# A nanobody against a Halobaculum ArsR family regulator

A loop leucine, with several binder side chains gathered around it, marks this site on an ArsR family transcriptional regulator from an unclassified Halobaculum. All structures and binding effects here are predictions from computer-modelled interfaces, not measurements.

Target: MNGGQSHTTPASESEPTPESSNEAESRKPAVTDESPDWDLIGAVAASEHRAAVLERLAESPATPSTIAEATGLDLSHVSGTLGDLRERGAVTLLVPEERRKGRLYDATDAGELVADRVADVGGV

Starting nanobody: QVQLVESGGGLVRTGGSLRLSCAASGSISGLKTFKWYRQAPGLQREWIATIAPGNTIFYASSVEGRFTGSRENEETVYLYLNNLEPEDTAVYYCEVYIRRSGQSYWGQGTQVTVSS

Predicted complex (target, then binder):
């Protein structure tokens, strides 16, 4: 009897709720996230490695080797810094984590904002 | 609203080729990274390619050498599927990640069926 009937409601409980997404929009997540992330800003501003790596990624996505070339840091420091920034939510992977070569990173929206903020005040 | 439209799927014989396309509507500013996935029946969705800004394109090992991605512009990418085999039968999905908002959008998928 289940053949031919593809309009089952196995996911009806939440699948047709783009409205829930719209309701999240109406609840304005931005109001809850208006404060700058001072912990992230401080962590990046306090570390030349974090600042350099994040600044390069704010420009465009890059692999660890490209970042190492652009920043002058060695690859092991770049890789460690990327892991730390990723744990902090400042960078993300654009390819699966298990990929062995060519891991492509990007700054997150939060990371880009922090990079801009540190560049403005980090001239200090 | 951002919408993604995939197209180009169909039925082909083993050894055949297809070109899939993915177009984002709604013109959202900011860096866009496109990703291709596929999901065969009963399996989990598998990442197959990332097409980042510029000419940076990465492939899963399962398709490297046979599939080629390209970016036509900021809203449209292609995936060329060559030397297709029955194991490539799946629904192919496109995702666009938009850095400015941190949001991803997905298309509805396009069916690719490879017959013996």
């Amino acid at each position: 009897m289940n053949g031919g009937q593809s309009h089952t409601t196995p996911a009806s409980e939440s699948e047709p709720t783009p409205e829930s997404s719209n309701e999240a929009e109406s609840r304005k997540p931005a109001v809850t996230d208006e404060s700058p992330d001072w912990d992230l800003i401080g962590a990046v501003a306090a570390s030349e490695h974090r600042a350099a790596v994040l600044e390069r990624l704010a420009e465009s996505p890059a692999t660890p080797s490209t970042i190492a070339e652009a920043t002058g840091l060695d690859l092991s420091h770049v890789s460690g810094t990327l892991g730390d920034l990723r744990e902090r939510g400042a960078v993300t992977l654009l390819v699966p984590e298990e990929r062995r070569k060519g891991r492509l990173y990007d700054a997150t929206d939060a990371g880009e904002l922090v990079a801009d903020r540190v560049a403005d005040v980090g001239g200090v | 609203q951002v919408q993604l439209v995939e197209s180009g799927g169909g039925l082909v014989r083993t050894g055949g080729s297809l070109r899939l396309s993915c177009a984002a509507s709604g013109s959202i500013s900011g860096l866009k990274t496109f990703k291709w996935y596929r999901q065969a029946p009963g399996l989990q969705r598998e990442w197959i390619a990332t097409i980042a800004p510029g000419n940076t394109i990465f492939y899963a090992s399962s398709v490297e050498g046979r599939f080629t991605g390209s970016r036509e512009n900021e809203e449209t990418v292609y995936l060329y599927l060559n030397n297709l085999e029955p194991e490539d039968t799946a629904v192919y999905y496109c995702e666009v990640y938009i850095r400015r908002s941190g949001q991803s959008y997905w298309g509805q998928g396009t069916q690719v069926t490879v017959s013996s």

Numbering runs sequentially along each chain, not by an antibody scheme. Each variant is built on the working design, the best so far, and substitutions carry forward only where stated.

## CDR3 and the CDR2 face

Arg99Leu replaces a CDR3 arginine that forms salt bridges with target Asp106 and Glu112 and hydrogen-bonds to the target backbone at Leu57 and Ala58. My guess is that it greatly weakens binding. No reliable pose emerges, probably because leucine can make none of these polar contacts.

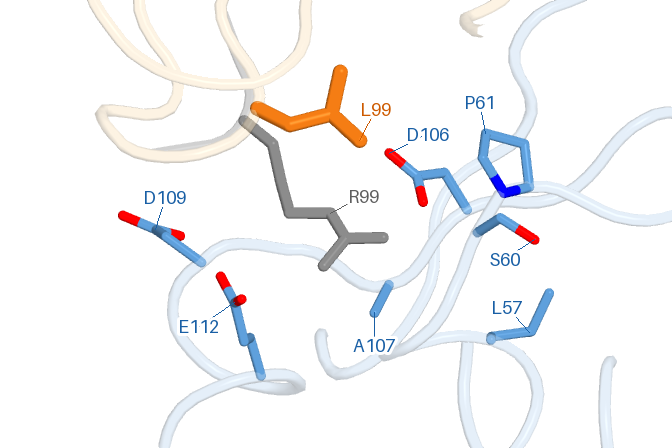
Arg99Leu on the earlier pose, with the old side chain gray, the new one orange, and target residues including Asp106 and Glu112 blue. The close-ups each come from a single predicted structure, whose polar contacts are dashed; the text counts only contacts that most of the models share.

Ala52Arg/Phe58Trp alters CDR2, where Ala52 grazes target Leu104 and Phe58 rests against target Thr63, Arg99, Gly102 and Leu104. If the binder takes on both, its engagement will likely be severely impaired. The complex is left undefined. Both side chains grow, so either could cause crowding.

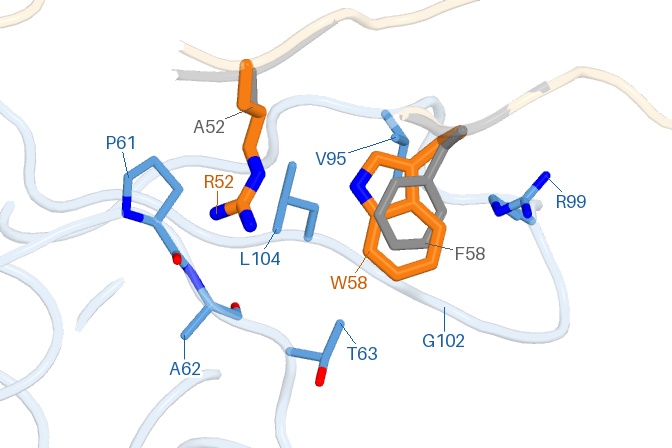
Ala52Arg/Phe58Trp on the earlier pose, near target Pro61, Thr63 and Leu104.

Gly102Lys changes a CDR3 residue with no consistent target contact. It leaves the predicted hold far looser. No convincing placement is found, and the old contacts do not explain why, though the loop may miss glycine's flexibility.

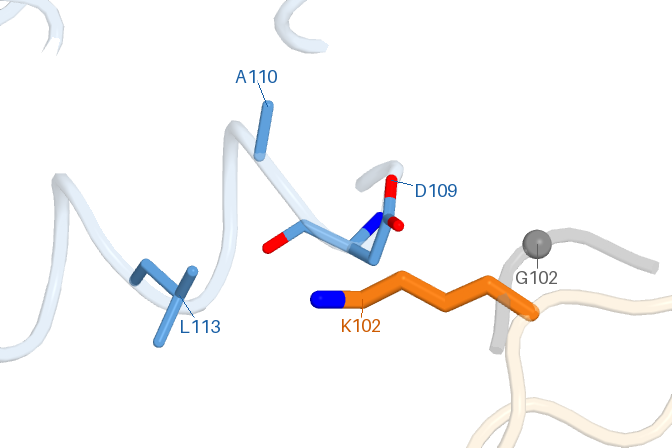
Gly102Lys on the earlier pose, near target Asp109, Ala110 and Leu113.

Arg100Leu replaces a CDR3 arginine that brushes target Asp109. One would expect this variant to bind more weakly than the working design. The leucine skims target Asp109 and Glu112, binder Leu31 gains target Ser60, and binder Phe58 loses target Thr63. A positive charge may be useful near these acids even without a salt bridge.

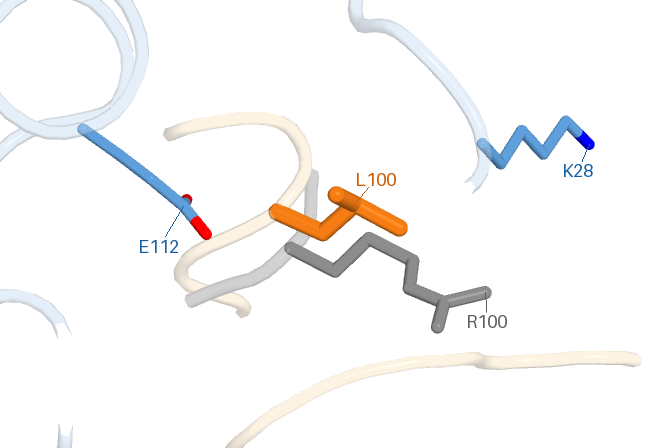
Arg100Leu with target Lys28 and Glu112.

Phe58Asp/Gly102Tyr changes both the binder ring lying against target Leu104 and its neighbors and the unengaged CDR3 glycine. The predicted outcome is a strongly destabilized complex. The binder finds no dependable pose. Putting a charge against leucine is plausibly costly, but the tyrosine may contribute.

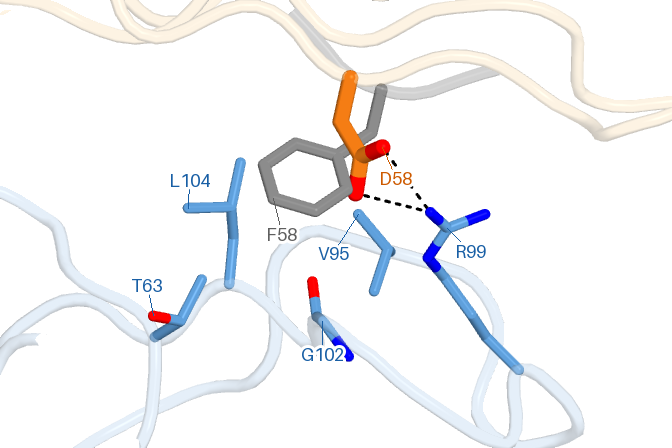
Phe58Asp with target Thr63, Val95 and Leu104.

## The Glu59 rim and the Leu94 cluster

Gly54Lys/Thr56Val falls in CDR2, where Gly54 has no lasting contact and Thr56 leans on target Leu104. Of the two designs, the better predicted binder is the variant. Lys54 forms a salt bridge with target Glu59, while Val56 offers target Leu104 a fully nonpolar side chain. Either could account for the gain, and both enter the working design.

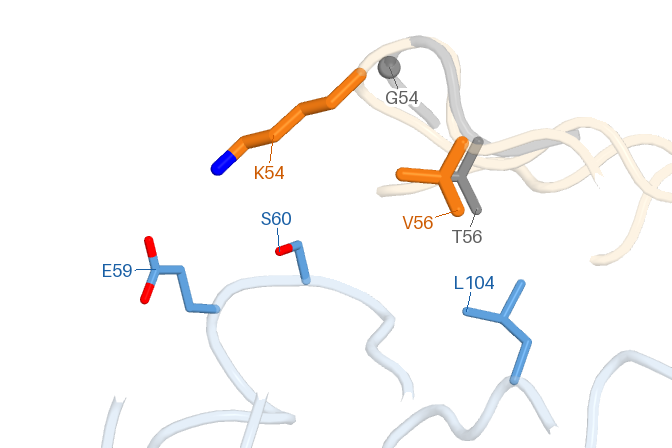
Gly54Lys/Thr56Val with target Glu59, Ser60 and Leu104.

Arg99Asn/Tyr105Gly replaces the arginine paired with target Asp106 and Glu112, along with a CDR3 tyrosine that has no regular target partner. I expect it to weaken binding sharply. The pose becomes uncertain. Short, neutral asparagine cannot form salt bridges, and losing the tyrosine might also unsettle the loop.

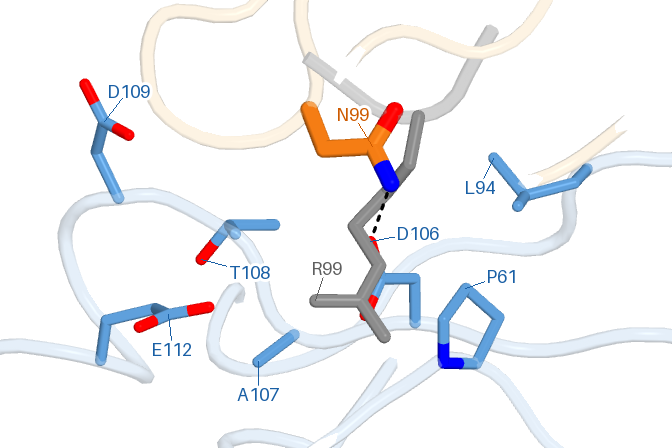
Arg99Asn with target Asp106, Asp109 and Glu112.

Thr33Val changes a CDR1 residue that sits against target Leu94. With this substitution, engagement will likely be impaired. Valine still meets the leucine, but the pose shifts and binder Leu31 reaches target Pro61. Since the two side chains are similar in shape, threonine's hydroxyl may help position the binder.

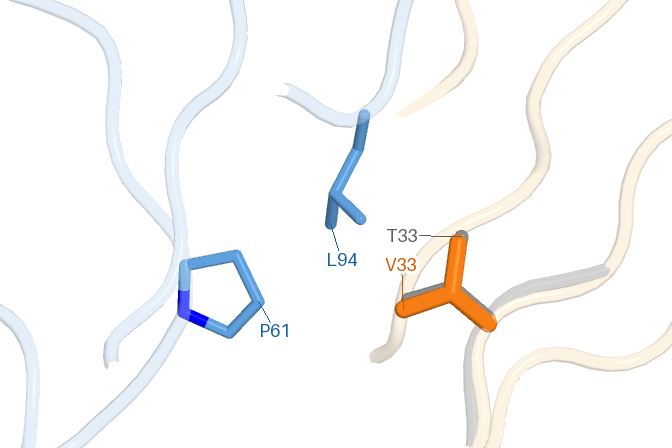
Thr33Val near target Pro61 and Leu94, with the old binder laid onto the new pose.

Val56Arg/Tyr97Gly replaces the CDR2 valine on target Leu104 and the CDR3 tyrosine on target Leu94. It leaves the modelled hold much looser. No trustworthy arrangement results, perhaps because one leucine now faces a long, charged side chain while the other loses an aromatic partner.

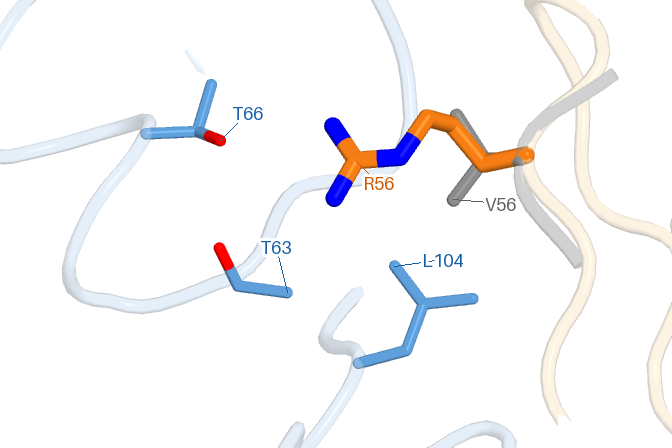
Val56Arg on the earlier pose, near target Thr63, Thr66 and Leu104.

Tyr97Asn changes only that tyrosine beside target Leu94. One would expect far weaker binding than with the working design. The binder cannot be placed reliably, which suggests that a small polar amide cannot replace the ring's broad packing surface.

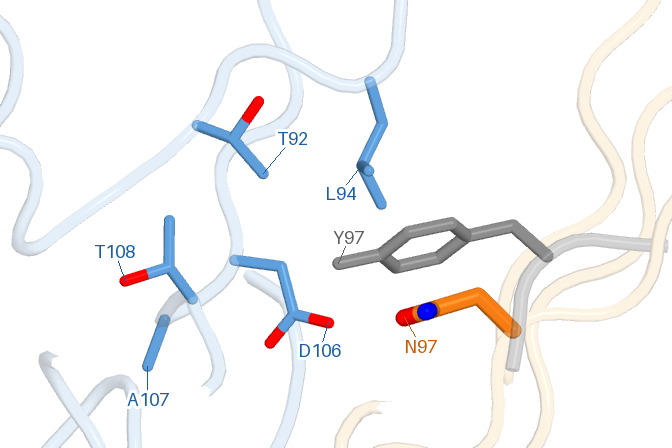
Tyr97Asn with target Thr92, Leu94 and Asp106.

## CDR3 at the acidic patch

Gly102Met/Gln103Glu alters CDR3, where Gly102 now grazes target Asp109 and Gln103 makes no persistent contact. The computed outcome is a more stable complex, and both substitutions are kept. Met102 brushes target Thr108, Glu103 stays unengaged, and the pose shifts. Binder Lys54 gains a hydrogen bond to the backbone of target Glu59, and binder Val56 takes over from Pro53 against target Pro61. Binder Arg99 gives up its backbone bonds to target Leu57 and Ala58 and settles against target Thr108. The benefit may come from this reseating, though neither substitution can be credited alone.

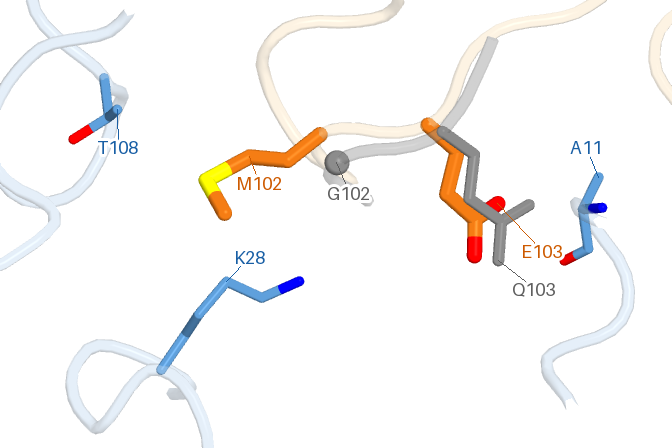
Gly102Met/Gln103Glu near target Lys28 and Thr108, with the old binder laid onto the new pose.

Tyr59Leu/Arg99Thr replaces a CDR2 tyrosine that lightly touches the target's own Arg99, and the CDR3 arginine that now pairs with target Asp106, Asp109 and Glu112. Of the two designs, the better predicted binder is by far the working design. The variant has no settled pose. Lost salt bridges are the likeliest cause, although the tyrosine's share is unknown.

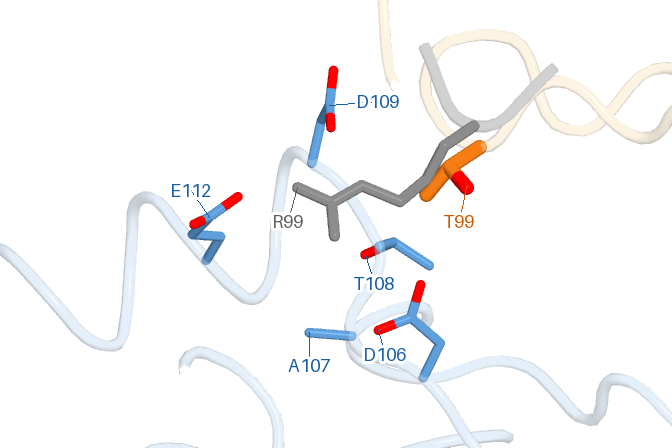
Arg99Thr on the earlier pose, near target Asp106, Asp109 and Glu112.

Arg99His/Met102Thr changes the same acid-bound arginine and the methionine skimming target Thr108. My prediction is that binding weakens greatly. No clear binding geometry emerges. Histidine is shorter and mostly neutral, so it probably serves the acids poorly, and the threonine's effect cannot be separated.

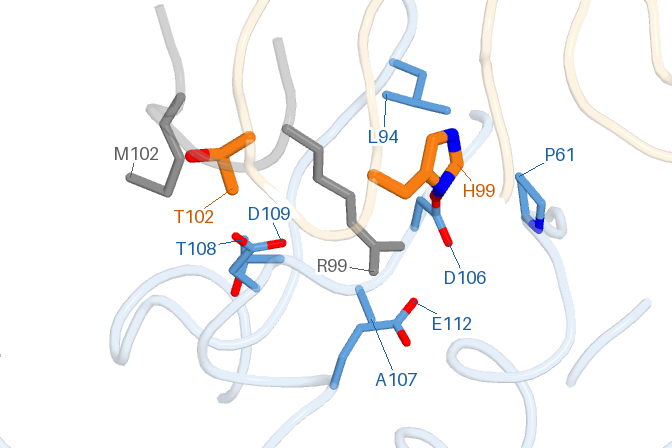
Arg99His/Met102Thr with target Asp106, Thr108, Asp109 and Glu112.

Arg100Leu/Glu103Asp replaces the CDR3 arginine at the edge of target Asp109 and a glutamate with no stable partner. If the binder adopts both, its engagement will likely suffer. Leu100 still grazes that aspartate, and binder Asp103 remains free. As with Arg100Leu alone, weaker electrostatic attraction is a plausible reason.

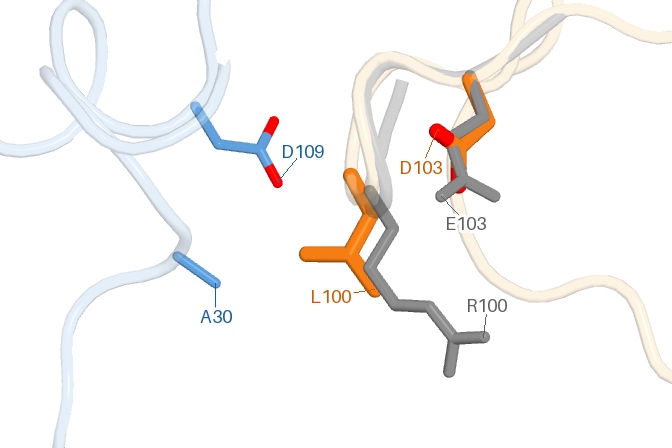
Arg100Leu/Glu103Asp near target Ala30 and Asp109, with the old binder laid onto the new pose.

Arg99Lys exchanges the binder arginine that engages the target's acidic patch, Thr108 and the Ala107 backbone. It leaves the predicted hold far looser. Lysine retains these contacts except the salt bridge to target Asp109. Charge alone seems insufficient, perhaps because arginine's broad guanidinium group can span acids that lysine's compact amino group cannot.

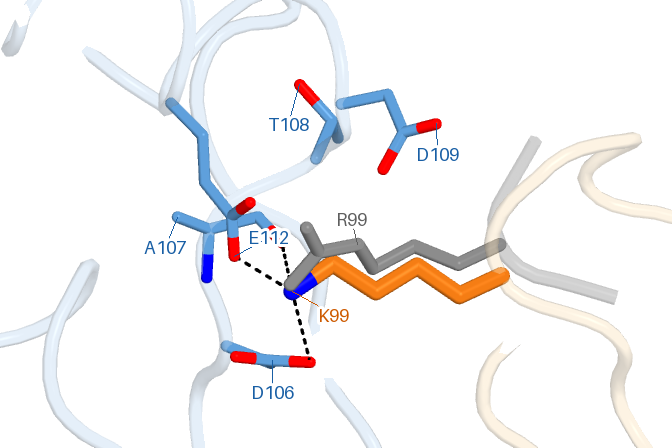
Arg99Lys with target Asp106, Ala107, Asp109 and Glu112.

## CDR2 over Pro61 and Leu104

Phe58Val replaces the CDR2 ring now touching target Thr63, Gly102 and Leu104. One would expect this variant to bind more tightly, and it becomes the working design. Valine keeps only target Leu104, so the contacts alone do not explain the gain. A compact nonpolar group may fit more easily, consistent with the poor showing of the paired variants carrying tryptophan or aspartate here.

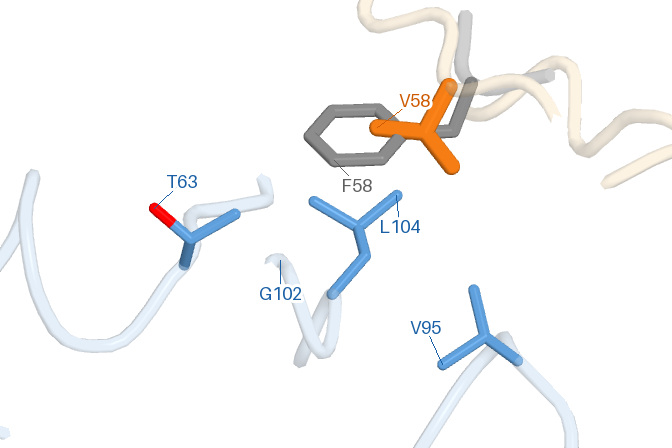
Phe58Val with target Thr63, Val95, Gly102 and Leu104.

Val56Tyr changes the binder valine lying against target Pro61 and Leu104. The predicted outcome is a greatly destabilized complex. Tyrosine hydrogen-bonds to target Ser60 and keeps Pro61 but leaves Leu104, while binder Lys54 loses its contact with that serine. The new bond apparently cannot repay the lost packing.

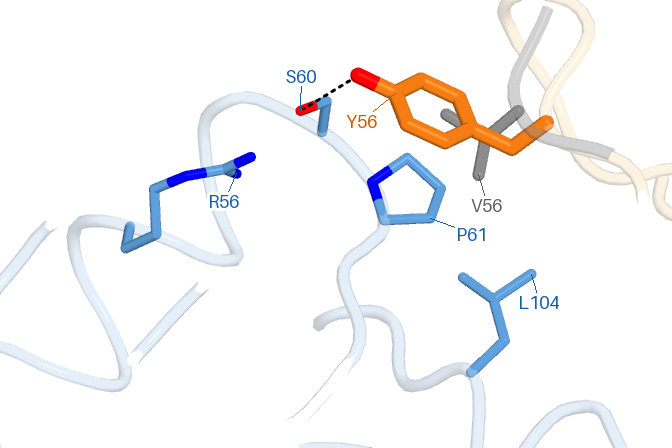
Val56Tyr with target Ser60, Pro61 and Leu104.

## The whole interface

The best design carries Gly54Lys/Thr56Val/Phe58Val/Gly102Met/Gln103Glu. It is predicted to bind far better than the starting nanobody, with a confidently modelled interface.

Final nanobody: QVQLVESGGGLVRTGGSLRLSCAASGSISGLKTFKWYRQAPGLQREWIATIAPKNVIVYASSVEGRFTGSRENEETVYLYLNNLEPEDTAVYYCEVYIRRSMESYWGQGTQVTVSS

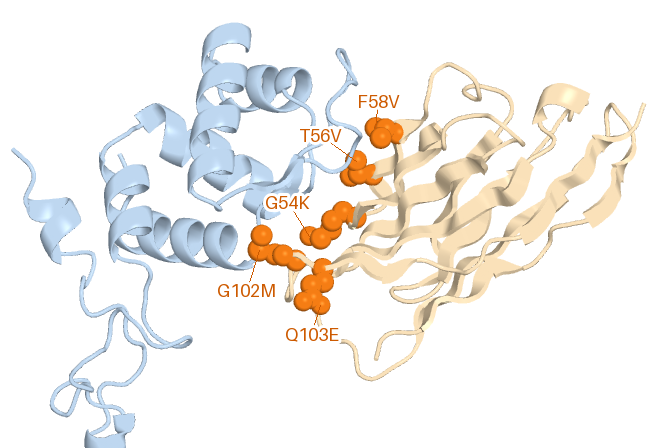
The final complex, with the target pale blue, the binder pale orange, and side chains that differ from the start as orange spheres.

The predictions favor an arginine at binder position 99, facing target Asp106, Asp109 and Glu112, with binder Arg100 retained nearby. Around target Leu94, they favor the ring of binder Tyr97 and threonine over valine at position 33. Binder Lys35, Trp47 and Thr50 also contact that target loop, but are untested.

In CDR2, the favored side chains are compact valines at 56 and 58 against target Leu104, with lysine at 54 near target Glu59. Binder Lys54 and Val56 are supported as a pair, as are Met102 and Glu103. The predictions argue against replacing binder Arg99, even with lysine, and against shrinking Tyr97, putting lysine at 102, or introducing bulky or charged side chains at 56 and 58, although apart from Val56Tyr that last warning rests on paired substitutions.